# Side-chain changes in a minibinder against a dTTP/UTP pyrophosphatase

The starting design is an 80-residue minibinder that rests its second and third helices against a dTTP/UTP pyrophosphatase from Verrucomicrobiota. All structures and effects on binding described here come from a predictive model, with nothing measured at the bench.

Target sequence: MPISKEKANPKEGPSFILASGSPRRKDLLGDLLSEFSVQLSSAVELKSHPGGPLALVRENARMKASEVADGYPQSWVLGADTLVWLEDRIYGKPKNMEEAHSMLGELSGKTHSVSTGLCLIHKELAYDKTKVDTTRVTFLPFAAEEREEYFRYVDPLDKAGAYAMQTQADLIIESFEGSRSNVIGLPLPLLRDWLAEFGLI

Starting binder sequence: HLSPETRALEAKLLRMADSMFARYGNHGDPKIATKTQQAYLIIKNLLFGDDGADLTDAERLAQAKDFIEIVRRFEAEAEQ

Predicted starting complex, target first:
Amino acid sequence: MPISKEKANPKEGPSFILASGSPRRKDLLGDLLSEFSVQLSSAVELKSHPGGPLALVRENARMKASEVADGYPQSWVLGADTLVWLEDRIYGKPKNMEEAHSMLGELSGKTHSVSTGLCLIHKELAYDKTKVDTTRVTFLPFAAEEREEYFRYVDPLDKAGAYAMQTQADLIIESFEGSRSNVIGLPLPLLRDWLAEFGLI
Amino acid sequence: HLSPETRALEAKLLRMADSMFARYGNHGDPKIATKTQQAYLIIKNLLFGDDGADLTDAERLAQAKDFIEIVRRFEAEAEQ
Repeated sequence: MPISKEKANPKEGPSFILASGSPRRKDLLGDLLSEFSVQLSSAVELKSHPGGPLALVRENARMKASEVADGYPQSWVLGADTLVWLEDRIYGKPKNMEEAHSMLGELSGKTHSVSTGLCLIHKELAYDKTKVDTTRVTFLPFAAEEREEYFRYVDPLDKAGAYAMQTQADLIIESFEGSRSNVIGLPLPLLRDWLAEFGLI
Repeated sequence: HLSPETRALEAKLLRMADSMFARYGNHGDPKIATKTQQAYLIIKNLLFGDDGADLTDAERLAQAKDFIEIVRRFEAEAEQ
């Protein structure tokens, strides 16, 4: 028997890596996995895509996962990206409080979408797949006073669509259809089934 | 709608994957056993599951070639 060559990348990395700096995604993933590592992705996030919001969120999730996976070919790598959108408009992080009020005012009394792209890669096993989960969120028909009250509890400037599901949601959210964890940033029902497919949970 | 070449190569891949799983799927080293089981599940899903459902013939042929090499490399490492 010939002696096998050493691997080109002798570093044995962790078994599972979350390619996201989001504390919310780390906490959510902890509900499914007892051990995993976090690696920040340096991939540039796209702000638009000719294919629309779903294509955008898929591409951003894949770019984040791919950049990290290149350095860890023996690890499972999960990338994620989350968008808030209504019709043709994507609602990013507001630049200031005036824009935050404008975003919530536009979304008030309407049903918008929150979509999370998930990309799961294992380079050595030649696995590279991306899935998307969408939650429909219906806002209460609130006015400026209710928005001001909400913003006493929630800093909107670091949140897509100027809101967060986790804090004082009853002030602005009437109902939602789909996964609550998807709105927070990581769709646990979809991800649970997916990870179970490979015996990771 | 797969070409005869692709069907033949996928049949070869399946035989190799079944053999790999039979030999190493319960290997005493948990790292080898786990990777073998994961590789086997990925290959089966490509051949019979959702991961292969939308691929063109050319894409399936290319993936089958890649996985055959992955199985060969995996078995060589497991025999060390």

On helix 2, binder I42 sits among the target's W76, L125, Y127 and F198, a largely hydrophobic patch. Binder L41 also leans on target F198, while binder Q38 lies against target W76 and hydrogen bonds to it. Binder K31 and K35 form salt bridges with target E12 and E124 respectively, and binder N45 hydrogen bonds to target E197.

In the following loop, binder D51 rests against target K129. On helix 3, binder F67 meets target A126, and binder E77 lies near the like charge of target E124. Each mutant is built on the best design so far, called the template, and compared with it. All changes are in the binder.

## 1. Position 74

Changing F to I at position 74 improves the modelled interface. Neither side chain keeps a steady contact with the target from this spot on helix 3. Nearby, however, binder I70 now settles against target L125 and A126, while binder N45 loses its hydrogen bond to target E197. The benefit seems indirect: removing a bulky ring may let the neighboring turn of the helix sit closer. This mutant becomes the template.

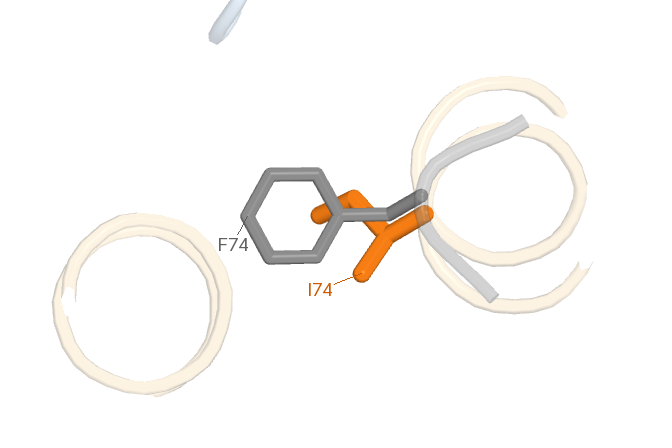
F to I at position 74, with the old side chain gray and the new one orange; target residues, blue in the close-ups, are too distant to appear here. Dashes in these pictures mark polar contacts in a single prediction; the text follows the consensus of the predictions, so the two can differ.

## 2. Position 38

Q to F at position 38 is predicted to impair binding. The ring keeps contact with target W76 and reaches L125 and L200, but cannot make the glutamine's hydrogen bond to W76. Binder K31 loses its salt bridge and binder I70 leaves target A126, although binder N45, D51 and D66 gain contacts. Extra hydrophobic surface apparently fails to repay the lost hydrogen bond and the rearrangement around it. The template keeps Q38.

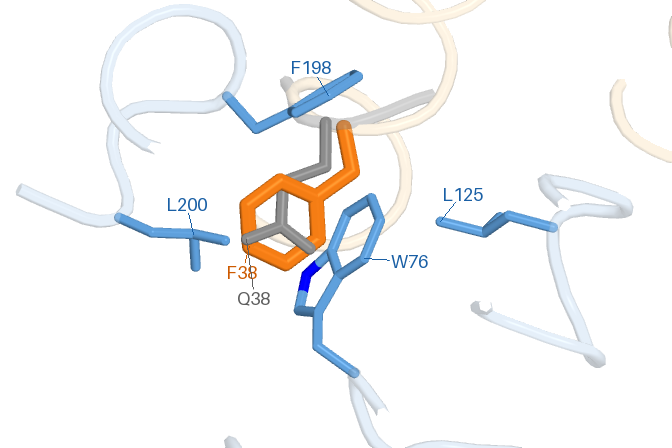
Q to F at position 38, with target W76, L125, F198 and L200.

## 3. Positions 42 and 45

With I to K at position 42 and N to R at position 45, the modelled interface deteriorates sharply. The binder can no longer be placed reliably, so its new contacts are unknown. In the template, I42 fills the hydrophobic patch and N45 only grazes target E197 and F198. Burying a lysine's charge in that patch is a plausible cause, but the arginine may contribute too. Neither change is kept.

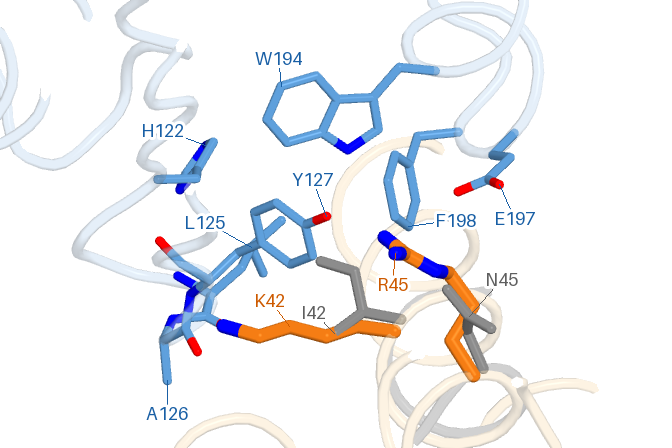
I to K at position 42 and N to R at position 45, laid onto the template's pose, with target residues including L125, Y127, E197 and F198.

## 4. Position 35

K to T at position 35 is computed to be about neutral. The lysine lies along target E124 and pairs with its charge, whereas the shorter threonine only brushes target L125. Binder R73 gains a hydrogen bond to the backbone of target E124. Either this compensates or the salt bridge is worth little, as is common for ion pairs exposed to water. K35 stays.

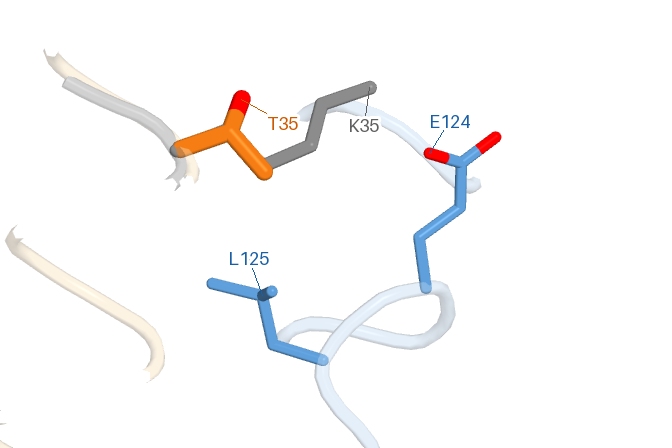
K to T at position 35, beside target E124 and L125.

## 5. Position 31

Predicted binding hardly moves with K to N at position 31. The salt bridge to target E12 gives way to a hydrogen bond with target N9, and binder N45 regains its bond to target E197. One polar contact seems able to stand in for another near the target's N-terminus. The template is unchanged.

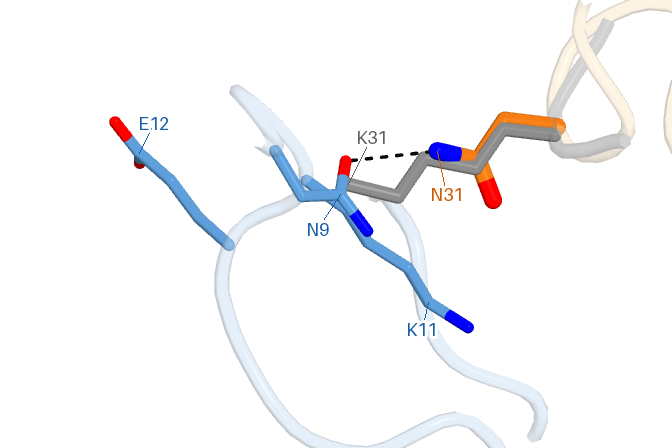
K to N at position 31, with target N9, K11 and E12.

## 6. Positions 67 and 70

Together, F to L at position 67 and I to V at position 70 are computed to be strongly favorable. Where F67 rested on target A126, L67 only skims L125 and A126. Binder V70 keeps the isoleucine's contact with target L125 but gives up A126.

These lighter contacts do not explain so large a gain. Both side chains become smaller while staying hydrophobic, which may help helix 3 fit against the target or the rest of the binder. The credit cannot be divided between them, and both enter the template alongside I74.

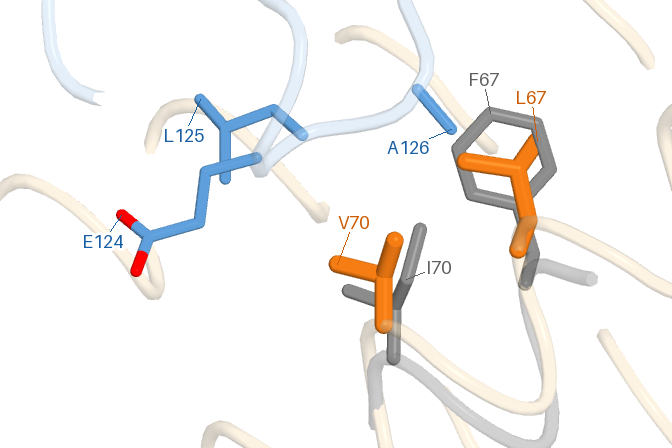
F to L at position 67 and I to V at position 70, facing target E124, L125 and A126.

## 7. Positions 35 and 45

A mutant with K to L at position 35 and N to F at position 45 is far less likely to bind, by the model. The template's K35 pairs with target E124 and its N45 lightly touches target E197, but the mutant finds no dependable placement. Hydrophobic groups are probably poor neighbors for these two carboxylates. Threonine was tolerated at position 35 on the earlier template, so the missing salt bridge alone is an unlikely explanation. Both changes are dropped.

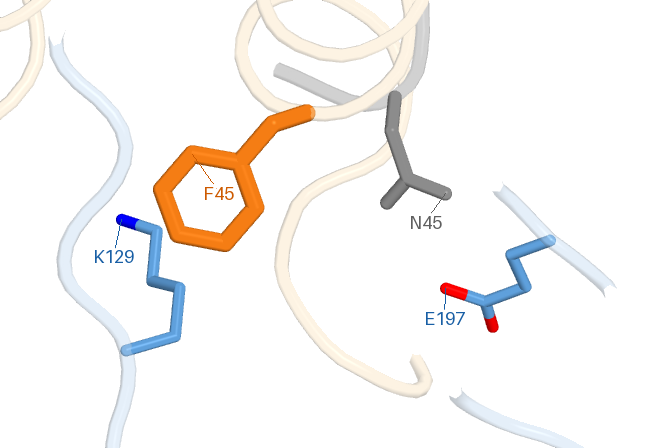
N to F at position 45, laid onto the template's pose near target K129 and E197.

## 8. Positions 63 and 70

Q to D at position 63, combined with V to T at position 70, is predicted to impair binding severely. Binder Q63 had no lasting target contact, while D63 gains a salt bridge with target K129. Binder T70 still meets target L125. Elsewhere, binder D51 settles against target Y127, and binder D50 approaches the like charge of target E197.

Threonine resembles valine in shape but brings a hydroxyl to a hydrophobic contact. That may be the cost, though an effect of D63 cannot be excluded. The template stands.

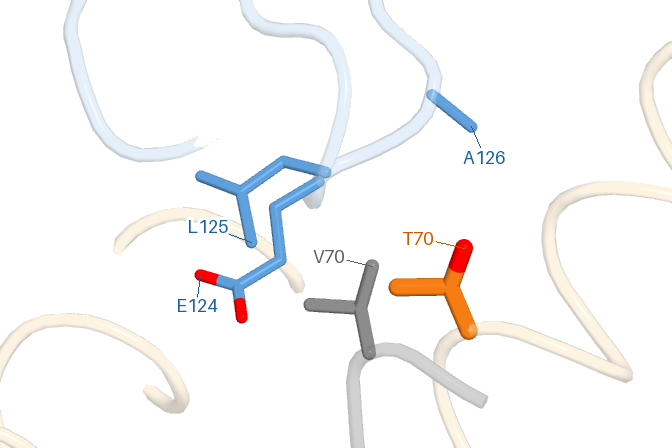
V to T at position 70, with target E124, L125 and A126.

## 9. Positions 31 and 42

Pairing K to R at position 31 with I to F at position 42 is computed to be highly unfavorable. The arginine preserves the salt bridge to target E12. Binder F42 holds target Y127 and F198 but loses the isoleucine's contacts with W76 and L125. Binder Q38 takes over from L41 against target F198, and binder D51 loses a hydrogen bond that it makes to target Y127 in the template.

The rigid ring seems to fit the patch less well than a branched side chain. It is the likelier cause, although neither change is tested alone. Neither is carried forward.

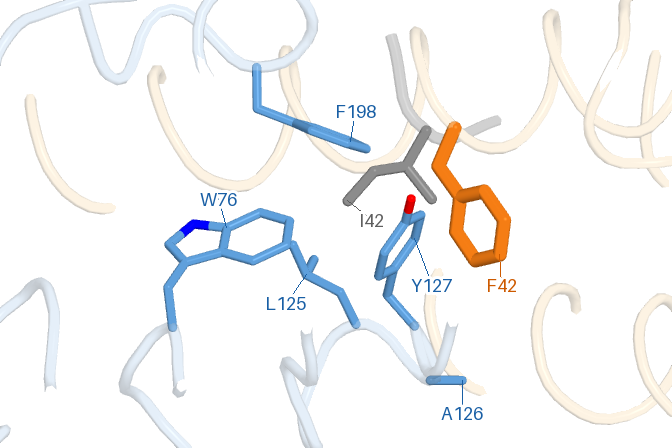
I to F at position 42, among target W76, L125, A126, Y127 and F198.

## 10. Positions 38 and 66

Q to H at position 38 and D to R at position 66 leave predicted binding about level. Like glutamine, histidine both lies against target W76 and hydrogen bonds to it. Set beside the phenylalanine mutant, this suggests that position 38 benefits from a polar group. Residue 66 only grazes target A126 with either charge. Binder K35 gains contact with target L125, and binder D50 nears target E197 without a net penalty. The template is retained.

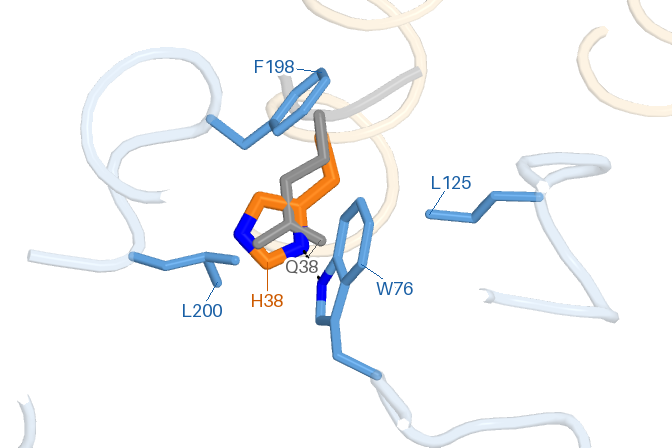
Q to H at position 38, with target W76, L125, F198 and L200.

## 11. Position 51

With D to E at position 51, the binder is about as likely to bind as before, by the model. The longer side chain keeps the hydrogen bond to target Y127 and the contact with K129. It also lies against Y127, but brings its charge near target E197, and these effects may cancel. Either carboxylate appears to serve, and D51 stays.

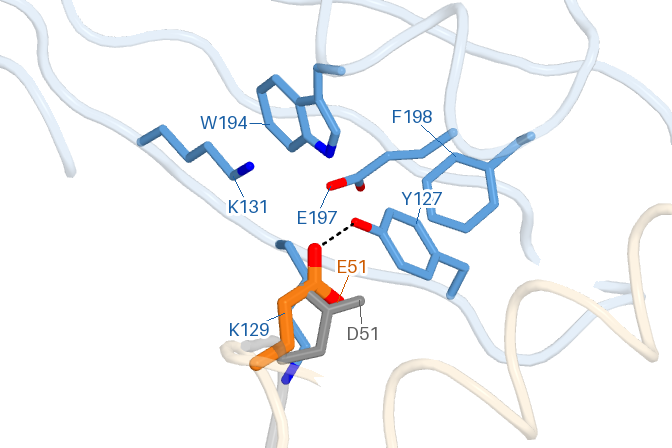
D to E at position 51, with target residues including Y127, K129 and E197.

## 12. Position 66

Changing D to W at position 66 makes the modelled interface deteriorate. Both residues make only glancing contact with target A126, so the contacts offer no explanation. Arginine was tolerated here in a double mutant, which hints that the large aromatic ring matters more than the lost negative charge. The change is discarded.

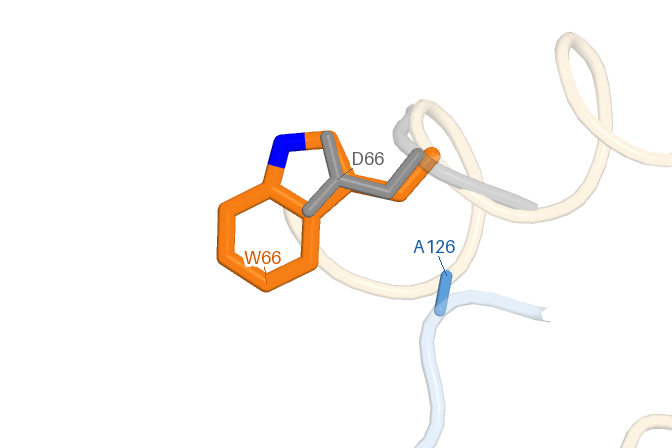
D to W at position 66, near target A126.

## 13. Position 70

V to E at position 70 is predicted to impair binding greatly. The valine sat against target L125, and with glutamate the model cannot settle on a placement for the binder. A carboxylate here would probably have to shed water beside a leucine while approaching target E124. This single change shows how sensitive the position is, and the template keeps V70.

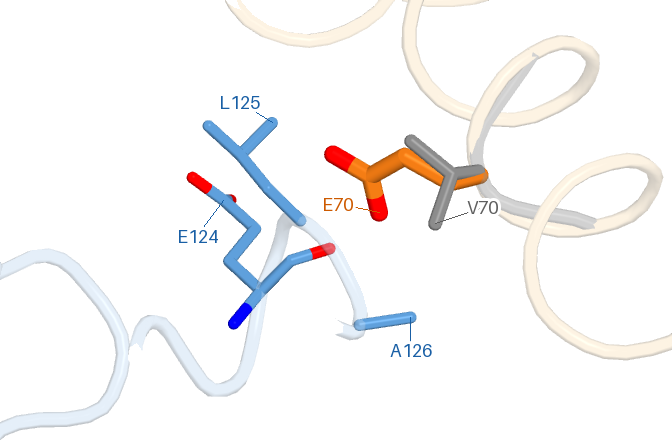
V to E at position 70, laid onto the template's pose beside target E124, L125 and A126.

## 14. Positions 35 and 67

K to N at position 35 with L to Y at position 67 is computed to be very unfavorable. Binder N35 replaces the salt bridge to target E124 with a hydrogen bond and also meets L125. Binder Y67 presses on target L125 and A126, which the leucine only skimmed, and hydrogen bonds to the L125 backbone.

The whole binder shifts, bringing its K31 to target E124 and its Q38 to target L125. Binder I42 loses target W76, and binder V70 loses target L125. The bulky tyrosine may be levering the binder out of position, with new contacts coming at the expense of central ones, but its role is not isolated. Both changes are set aside.

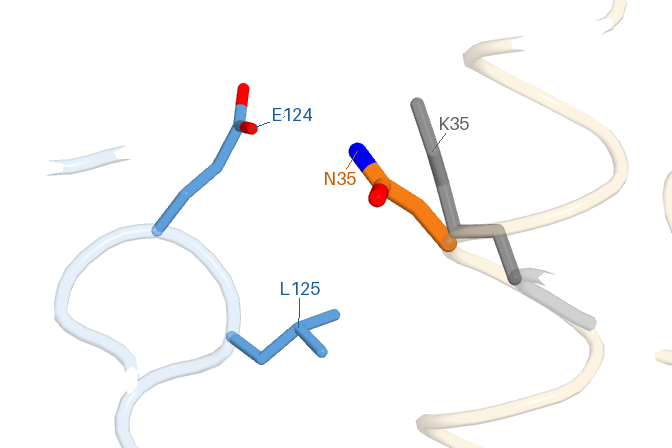
K to N at position 35, with target E124 and L125.

## 15. Position 55

L to W at position 55 has no appreciable effect on predicted binding. Either loop residue just brushes target K129. Binder D51 gains a backbone hydrogen bond with that lysine but also comes near the negative charge of target E197. There seems to be room for a large ring here, with little for it to grip. L55 remains.

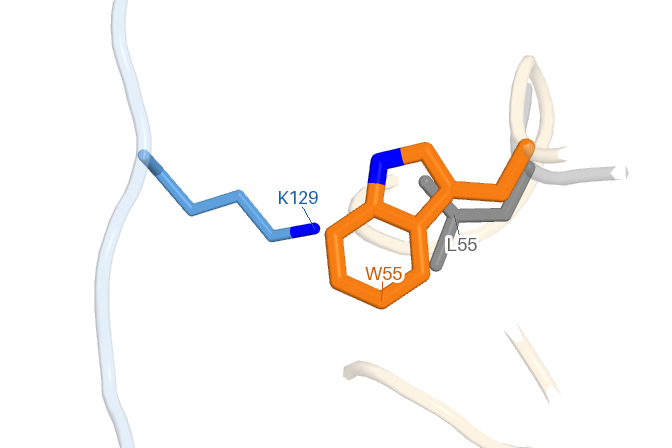
L to W at position 55, near target K129.

## 16. Position 51

After a change of D to I at position 51, the modelled interface deteriorates markedly. Isoleucine touches target Y127 but cannot hydrogen bond to it, and the contact with target K129 disappears. Binder D50 also nears target E197, though that occurred without net harm in mutant 10. Since glutamate is tolerated here, the loss most likely reflects removing a polar, negative group from beside the tyrosine and lysine. The template keeps D51.

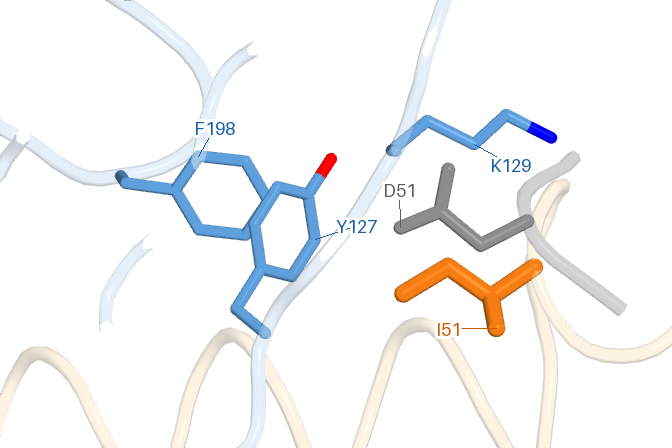
D to I at position 51, with target Y127, K129 and F198.

## 17. Positions 45 and 70

N to H at position 45 and V to Y at position 70 make the binder much less likely to bind, by the model. Binder H45 turns a faint contact with target E197 into a hydrogen bond. Binder Y70 gives up the valine's contact with target L125 to lie against E124 and hydrogen bond to it.

Binder Q38 and L41 gain contacts with target F198 and E197 respectively, while binder I42 loses target W76 and binder D51 loses its bond to target Y127. Tyrosine may be too large for the valine's place, although the histidine could share responsibility. Neither change is adopted.

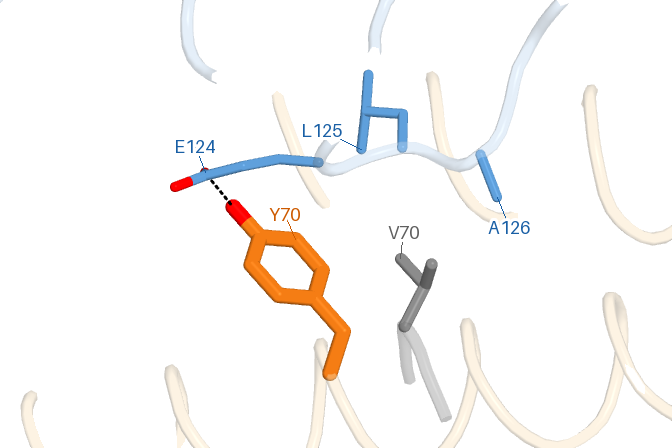
V to Y at position 70, with target E124, L125 and A126.

## The best design

Mutant 6 ranks highest in the series. It differs from the start by F to L at position 67, I to V at position 70 and F to I at position 74, all on helix 3. Its interface is modelled with confidence, and its predicted binding is far better than that of the starting design.

Final binder sequence: HLSPETRALEAKLLRMADSMFARYGNHGDPKIATKTQQAYLIIKNLLFGDDGADLTDAERLAQAKDLIEVVRRIEAEAEQ

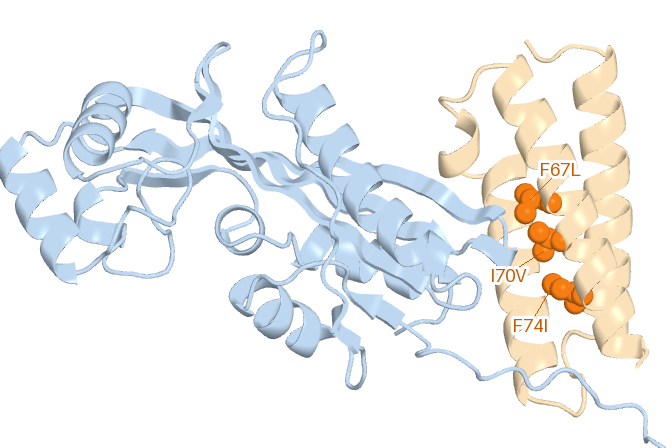
The whole final complex, with the target pale blue, the binder pale orange and the changed side chains at positions 67, 70 and 74 as orange spheres.

## What this target wants from a binder

The predictions favor compact, branched hydrophobic residues at the center: binder I42 among target W76, L125, Y127 and F198, supported by binder L41 on target F198 and binder V70 on target L125. Every mutant with a charged, polar or aromatic residue at position 42 or 70 fares far worse, although only glutamate at 70 is tested alone. Along helix 3, the model prefers the smaller aliphatic set of L67, V70 and I74, even though I74 has no steady target contact.

Beside this center, the predictions favor two hydrogen-bonding side chains: Q or H at binder position 38 for target W76, and D or E at position 51 for target Y127, next to K129. The salt bridges from binder K31 and K35 look less important, since N at 31 and T at 35 are each tolerated.

By the model, it is best to avoid hydrophobic replacements at positions 38 and 51 and large rings along helix 3. Keeping N45 is the cautious choice, as its larger replacements appear only in unfavorable double mutants. Added contacts are no assurance of better predicted binding, especially when binder I42 or V70 loses its hydrophobic partners in exchange.